Biochemist: What surface does this minibinder cover on its target, a bacterial nucleotidyltransferase?

The target sequence is MNKEFYSLDEKERKRIIDEIRKILQEEENIIFAYLYGSFLNALSFRDIDIGIYLNKIDEKNIEELELKMIKEISKKINLPFEIIDLRVLNYAKNSFLNNIFRTGLLLFTRDEKFLTDLIETTSLEAISNEYISYLSLKELLP

The starting binder is MSALRLFLELLLEIAEERGISPEEVFRAMREGSPLYKALKEEFKRRHPEINRARREEIRAIARRRR

The two are predicted to dock like this:
């Protein structure tokens, strides 16, 4: 199903960001959260991409938490819940995390050291992959 | 050049002096092994200015704004 495009000015986007931050920050199981994607980067958007990193992973409670957060956010920002793409980051590939860290907006973190250690790990893995690619290309050239 | 990239290059130089291949270093980094920790401590001893720049770069990434 095709989603509608939304176009909101800077003030309204900032209001929405602040409301999302407040709601997510009340949930103690979230260590840090990011907003990313077209909502931040484009004049119009179809969805609002949110990444949350959990302190505890409990399969039974994750889905309930996601639905709770989506519902509260949708009600507060007065937009359909279908546009809210909330994703748990604990199992995300490092390349995905690295992209979020470099292009996304940090909403909050409860543990700065944990976040900075994770950012370093994902950044260094990306750089090491470039180095490996460089070595492979160099060996192909005479 | 970013401080993170320079950190990796200097770590690889220390490793080379000790007969440790780049592949061994990358594995150690992914695993957080004692080898990585030892190389990192030697890096910090040799290059304290670059280590501070590395930490500042990471913090800048964490506080990125739009």

Structural biologist: Mostly a helical face running from Thr116 to Ile132, plus nearby Phe101 and Arg102. It mixes hydrophobic side chains with the acidic Glu120 and Glu130. The binder has 66 residues, so higher numbers always belong to the target, and lower ones to the binder unless I say otherwise. Every structure and outcome here is computed, not measured.

Biochemist: What does the first trial, L4E+F26S+I58K, do?

Structural biologist: It is predicted to bind far worse than the starting design, our initial parent, and has no reliable docked position. In the parent, Leu4 touches Leu124, Phe26 covers Ser128, Tyr131 and Ile132, and Ile58 meets Thr116, Ile119 and Glu120. Making all three polar probably removes too much hydrophobic contact.

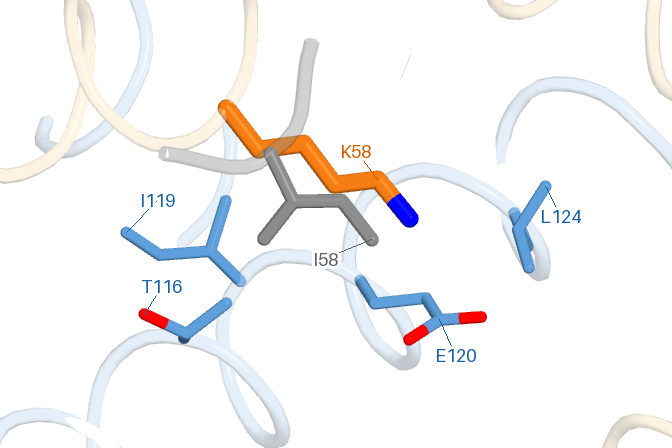
I58K beside Thr116, Ile119 and Glu120, with the old side chain gray, the new one orange and target residues blue. In every panel, a dashed line is a polar contact in that particular model; the text follows the consensus of the predictions, so the two can differ.

Biochemist: And L8Q+I58F+A62E?

Structural biologist: That ranks far worse, again without a trustworthy pose. Leu8 normally lies against Ile127 and Ser128, while Ala62 grazes the target's Tyr34 and Leu115. Glutamine may suit the first site poorly, and larger residues at 58 and 62 may crowd the binder's fourth helix against the target.

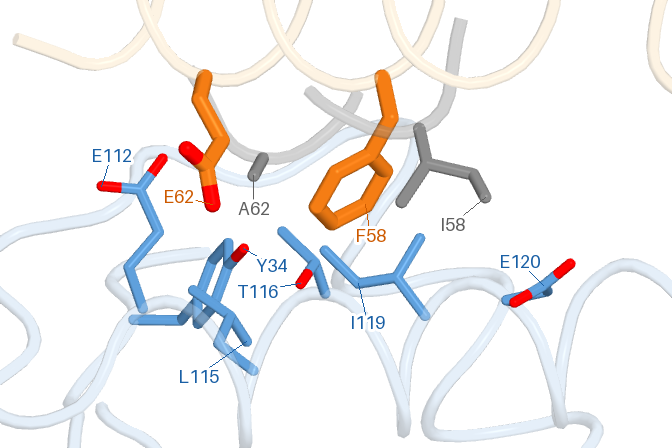
I58F+A62E laid onto the parent's pose, near the target's Tyr34, Leu115, Thr116 and Ile119.

Biochemist: How does F7L+M29L+I58A fare?

Structural biologist: It is predicted to bind better and becomes the parent. Leu7 keeps the Leu124 contact and adds Glu120, while Leu29 meets Leu124 as methionine does. Ala58 retains only Thr116, and elsewhere Tyr36 reaches Leu124. A smaller residue at 58 may let the helices settle differently, though any of the three changes could be responsible.

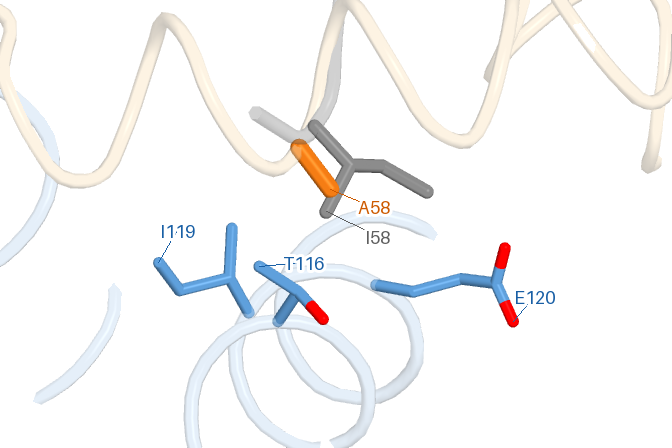
I58A beside the target's Thr116, Ile119 and Glu120.

Biochemist: What about R54Y+A58E?

Structural biologist: It is predicted to weaken binding greatly, and no convincing complex emerges. Tyrosine cannot reproduce the salt bridge from Arg54 to Glu120. Replacing Ala58, next to Thr116, with glutamate also puts an acid near Glu120, so repulsion is plausible.

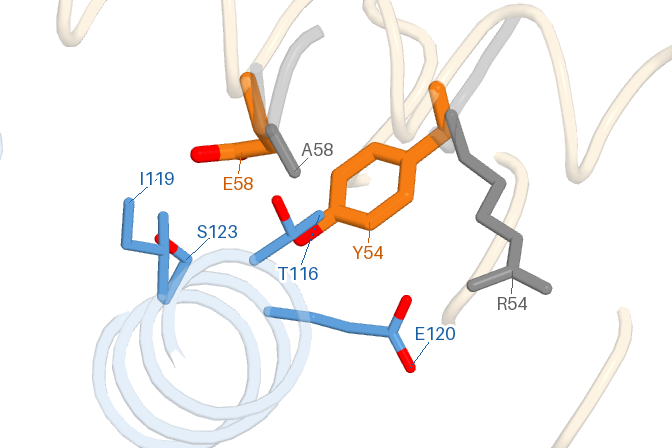
R54Y+A58E with the target's Thr116, Ile119, Glu120 and Ser123.

Biochemist: What happens with L8M+R54M+R66E?

Structural biologist: It ranks better, and all three changes carry forward. Flexible Met8 adds Leu124 to the Ile127 and Ser128 contacts. Met54 rests against Glu120 without a salt bridge, but Arg55 now supplies one and also touches Thr116. Glu66 only brushes Leu105, where arginine has no steady partner. Broader nonpolar contact with the charge pairing preserved may explain the gain.

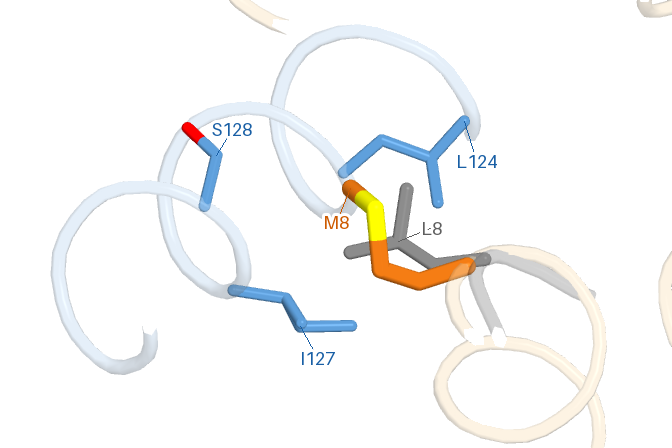
L8M beside the target's Leu124, Ile127 and Ser128.

Biochemist: And M8L+L11W on that parent?

Structural biologist: The pair is predicted to be very damaging. Returning to Leu8 gives up Leu124. Leu11 skims that same residue, whereas the much larger Trp11 finds no stable contact. Tyr36 loses Leu124 too, so poorer coverage of this leucine may contribute.

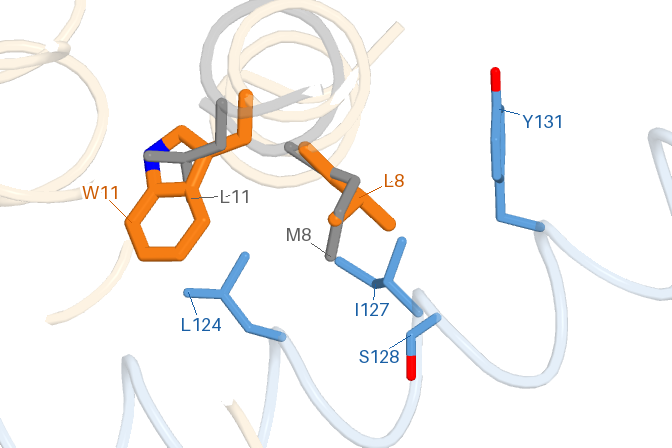
M8L+L11W near the target's Leu124, Ile127, Ser128 and Tyr131.

Biochemist: How does L29M+I61R compare?

Structural biologist: It ranks far worse. Met29 keeps Leu124 but drops the parent's contact with Glu125. Ile61 nestles among Phe101, Arg102 and Ile119. Arginine there keeps Ile119 and hydrogen-bonds to Ser123, but loses Phe101 and brings positive charge close to Arg102, probably a poor exchange.

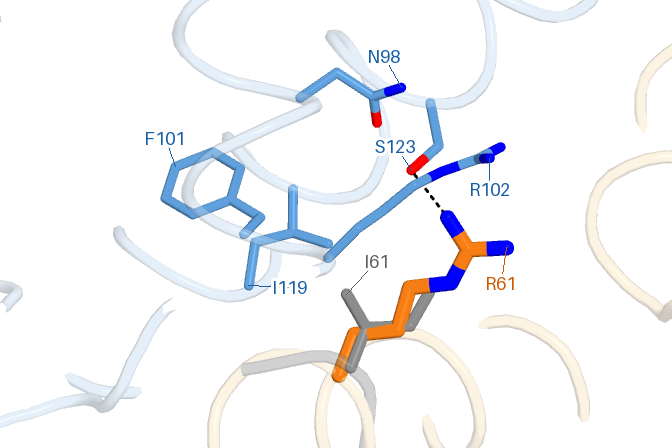
I61R among the target's Phe101, Arg102, Ile119 and Ser123.

Biochemist: What is the outcome of R5Y+K40Y+R65F?

Structural biologist: It is predicted to bind much worse. Salt bridges from Arg5 to Glu130 and Lys40 to Glu120 become tyrosine hydrogen bonds. Phe65 lies along Thr103, Gly104 and Leu105, but lacks arginine's hydrogen bonds to the target's Asn41 and Leu40 backbone. The aromatic rings apparently fail to compensate for those polar interactions.

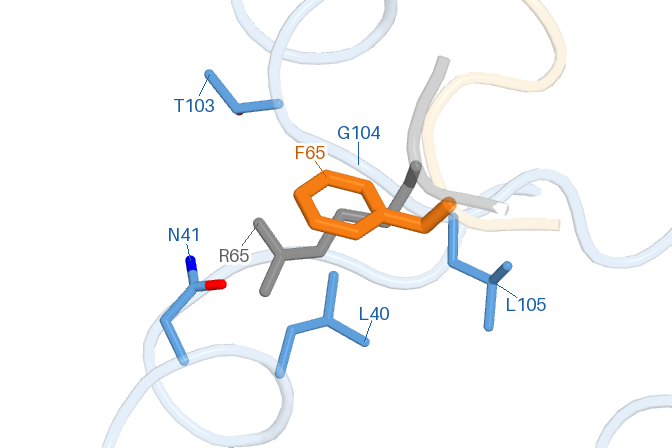
R65F beside the target's Leu40, Asn41, Gly104 and Leu105.

Biochemist: And A58T+I61R?

Structural biologist: This trial ranks far worse. Thr58 touches Thr116 and Ile119, as alanine does in this parent, but Arg61 trades isoleucine's contacts for a glancing approach to Arg102. The backbone hydrogen bond from Ala62 to the target's Tyr34 also disappears. Suspicion falls on I61R again, although neither trial isolates it.

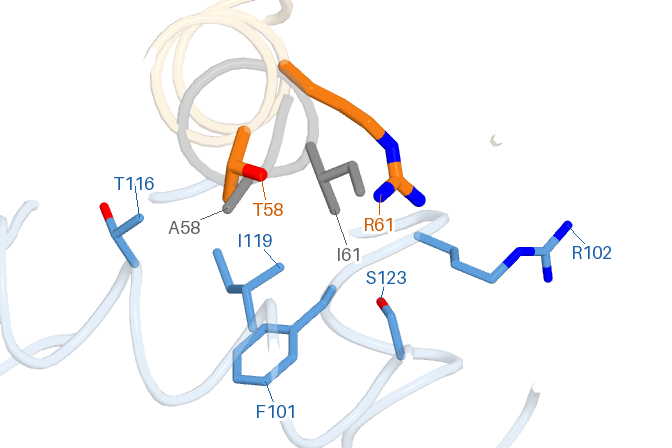
A58T+I61R with the target's Phe101, Arg102, Thr116 and Ile119.

Biochemist: What does L7R+R30Y+A62V do?

Structural biologist: It is predicted to weaken binding sharply, and the binder cannot be placed with confidence. In the parent, Leu7 touches Glu120 and Leu124, Arg30 meets Glu125, and Ala62 sits against Leu115. A charge beside Leu124 or a branched side chain at 62 could be disruptive, but that is conjecture without a pose.

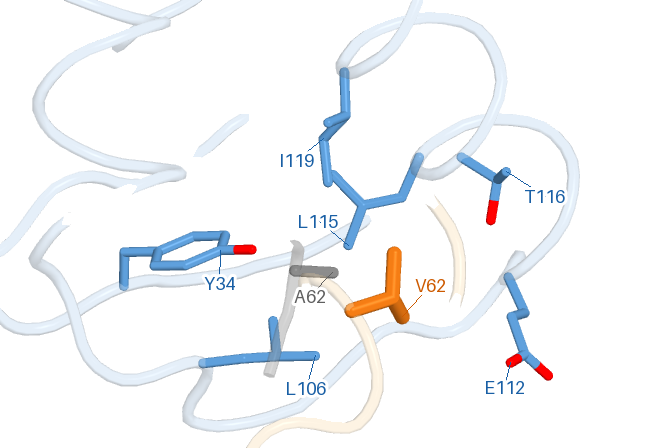
A62V near the target's Tyr34, Leu106 and Leu115.

Biochemist: How about R5H+R65N?

Structural biologist: It is predicted to be tolerated, ranking about the same, so the parent stays. His5 keeps Ile127 without the Glu130 salt bridge. Asn65 leaves the target's Leu40 and Asn41 but hydrogen-bonds to the backbone of Thr103 and Gly104. Neither arginine seems indispensable with these polar replacements.

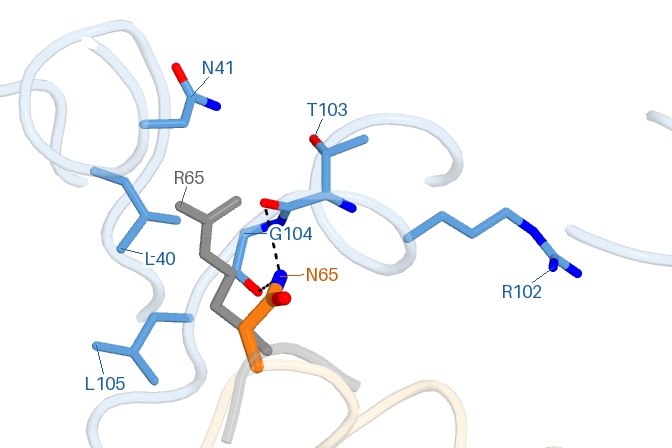
R65N with the target's Leu40, Asn41, Thr103 and Gly104.

Biochemist: And R5Y+A58N+R65N?

Structural biologist: That ranks worse. Asn65 makes the same contacts as in the previous trial, which points toward the other changes. Tyr5 keeps Ile127 and swaps Glu130 for Tyr134. Asn58 extends to Glu120, while Arg55 loses its salt bridge there and approaches the positive Lys113. Extra bulk at 58 may disturb its neighbours.

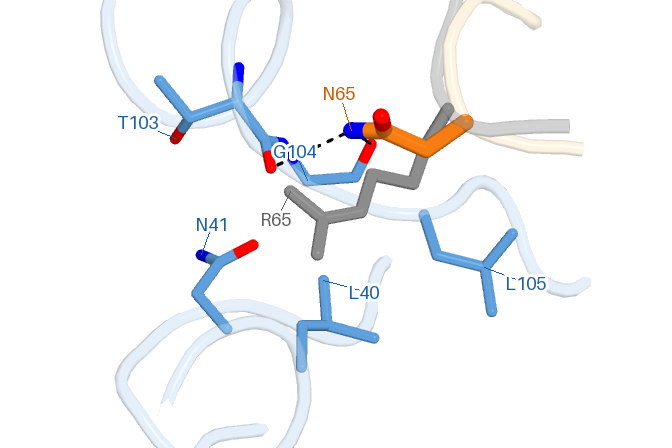
R65N beside the target's Thr103, Gly104 and Leu105.

Biochemist: What comes of L7F+E23L?

Structural biologist: It is predicted to strengthen binding and becomes the parent. Glu23 has no steady partner, whereas Leu23 reaches Ile132, plausibly extending the hydrophobic interface. The restored Phe7 keeps Leu124 but leaves Glu120. Leu4 gains Leu124 as Tyr36 loses it. The two changes' contributions cannot be separated.

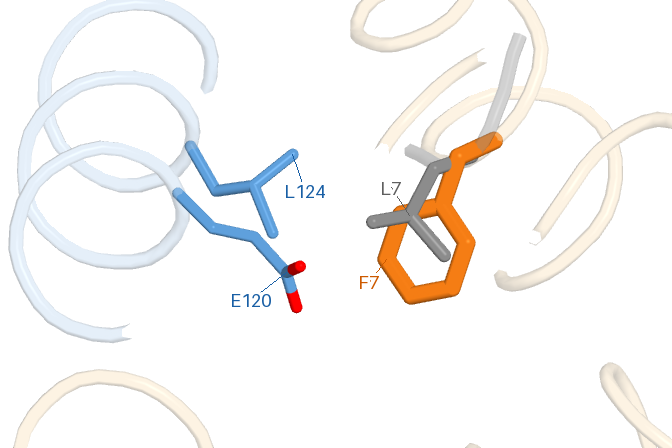
L7F beside the target's Glu120 and Leu124.

Biochemist: Where does M8I+I61W rank?

Structural biologist: Far worse than the new parent. Ile8 retains methionine's partners, Leu124 and Ile127. Trp61 keeps Arg102 and Ile119 but loses Phe101, and Leu4 and Pro22 shed contacts elsewhere. Tryptophan may be too large to let the binder sit properly, even though Arg64 gains hydrogen bonds to the target's backbone.

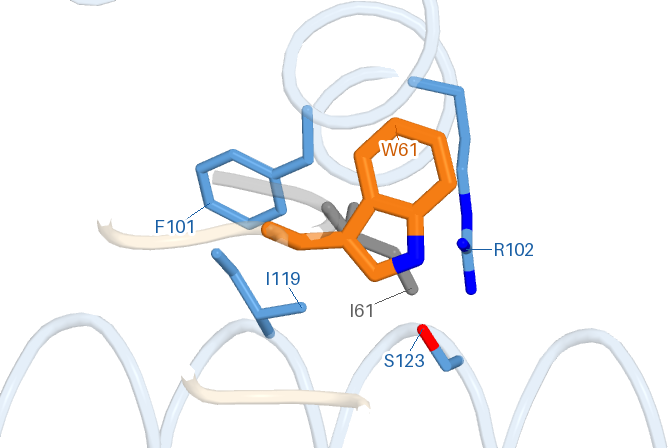
I61W among the target's Phe101, Arg102 and Ile119.

Biochemist: What about M54R+R59E?

Structural biologist: It is predicted to bind worse. Arg54 replaces methionine's contact with Glu120 by a salt bridge, and Glu59 touches Thr116 as arginine does. Farther away, Leu4 loses Ser123 and Leu124, while Met8 and Arg30 gain partners. The contacts offer no clear cause, but an added salt bridge evidently guarantees nothing.

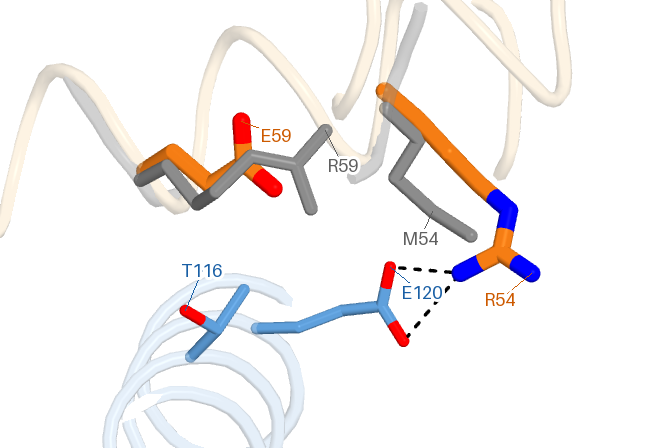
M54R+R59E beside the target's Thr116 and Glu120.

Biochemist: And L4V+F26Y?

Structural biologist: Those changes are predicted to be highly damaging. Val4 keeps Ser123 and Leu124 and exchanges Glu120 for Ile127. Tyr26 meets Ser128, Tyr131 and Ile132 just as phenylalanine does. These contacts don't explain so large a drop.

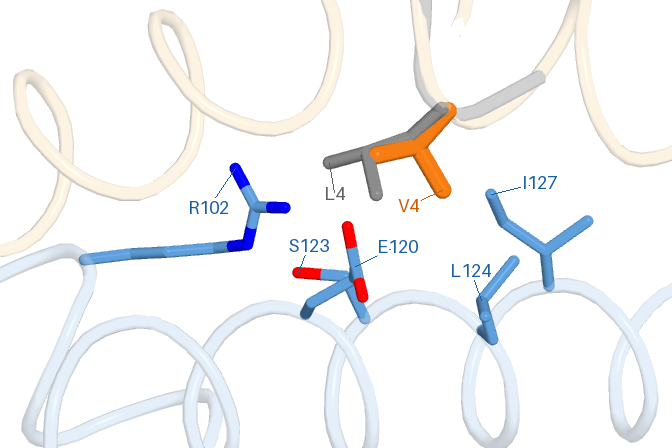
L4V near the target's Glu120, Ser123, Leu124 and Ile127.

Biochemist: How does F26K+R63N+R65L do?

Structural biologist: It ranks worse. Lys26 keeps Ser128 and Ile132 and hydrogen-bonds to Asn129, but loses Tyr131. Asn63 gives up arginine's Leu106 contact and Glu112 salt bridge. Leu65 has no polar side chain to maintain arginine's hydrogen bonds and only grazes Leu106. Losses at both ends of the interface probably add up.

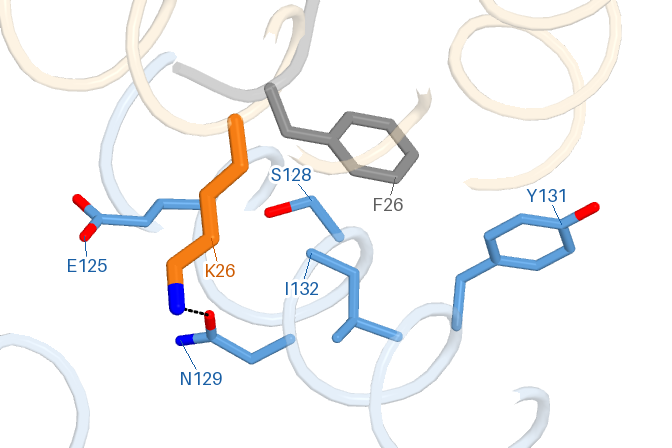
F26K with the target's Ser128, Asn129, Tyr131 and Ile132.

Biochemist: What does M54R+I61L+E66R give?

Structural biologist: It is predicted to bind far worse. Arg54 gains a salt bridge to Glu120 while Lys40 loses its own, and Arg66 lacks even glutamate's faint contacts. Leu61 keeps Arg102 and Ile119 but misses Phe101, like every replacement tried there. That suggests shape matters at 61 as well as hydrophobicity.

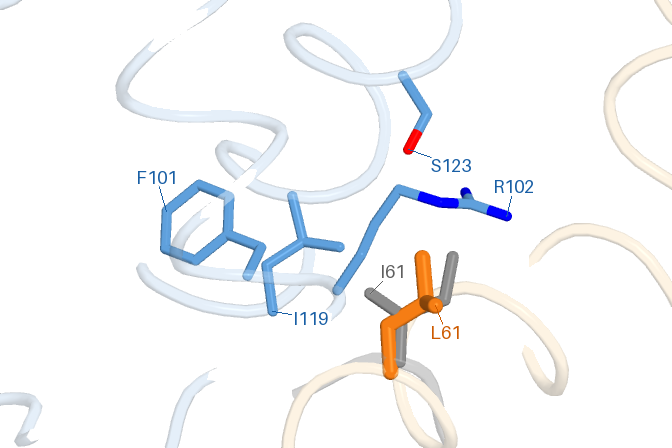
I61L among the target's Phe101, Arg102 and Ile119.

Biochemist: Which design is best overall?

Structural biologist: The parent established by L7F+E23L, which is predicted to bind far better than the start. With position 7 back to phenylalanine, its net changes are L8M+E23L+M29L+R54M+I58A+R66E.

Its sequence is MSALRLFMELLLEIAEERGISPLEVFRALREGSPLYKALKEEFKRRHPEINRAMREEARAIARRRE

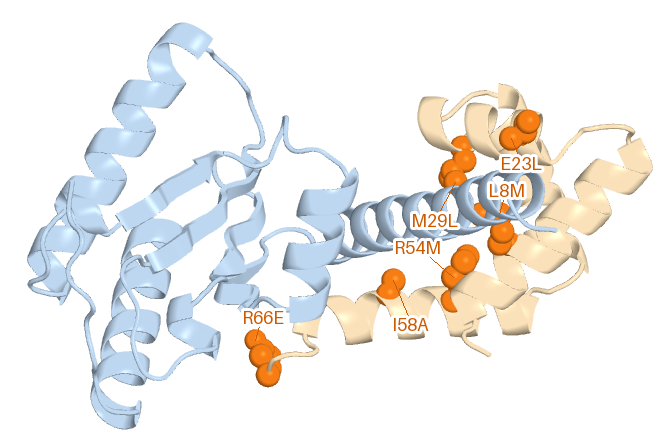
The final complex, with the target pale blue, the binder pale orange and side chains that differ from the start as orange spheres.

Biochemist: So what does this target want from a binder?

Structural biologist: The changes come in groups, so preferences at single positions are inferences. The predictions favor hydrophobic coverage along the target helix: Leu4, Phe7, Met8 and Leu29 around Leu124, then Pro22, Leu23 and Phe26 over Tyr131 and Ile132. On the binder's fourth helix, they favor isoleucine at 61, reaching Phe101, and small alanines at 58 and 62.

Around that core, they favor methionine at 54 with Lys40 and Arg55 pairing with Glu120, Arg63 pairing with Glu112, and a hydrogen-bonding side chain at 65. They disfavor bulk or charge at 58 and 62, polar replacements around Leu124, and the substitutions tried for Phe26 and Ile61, even those that look conservative.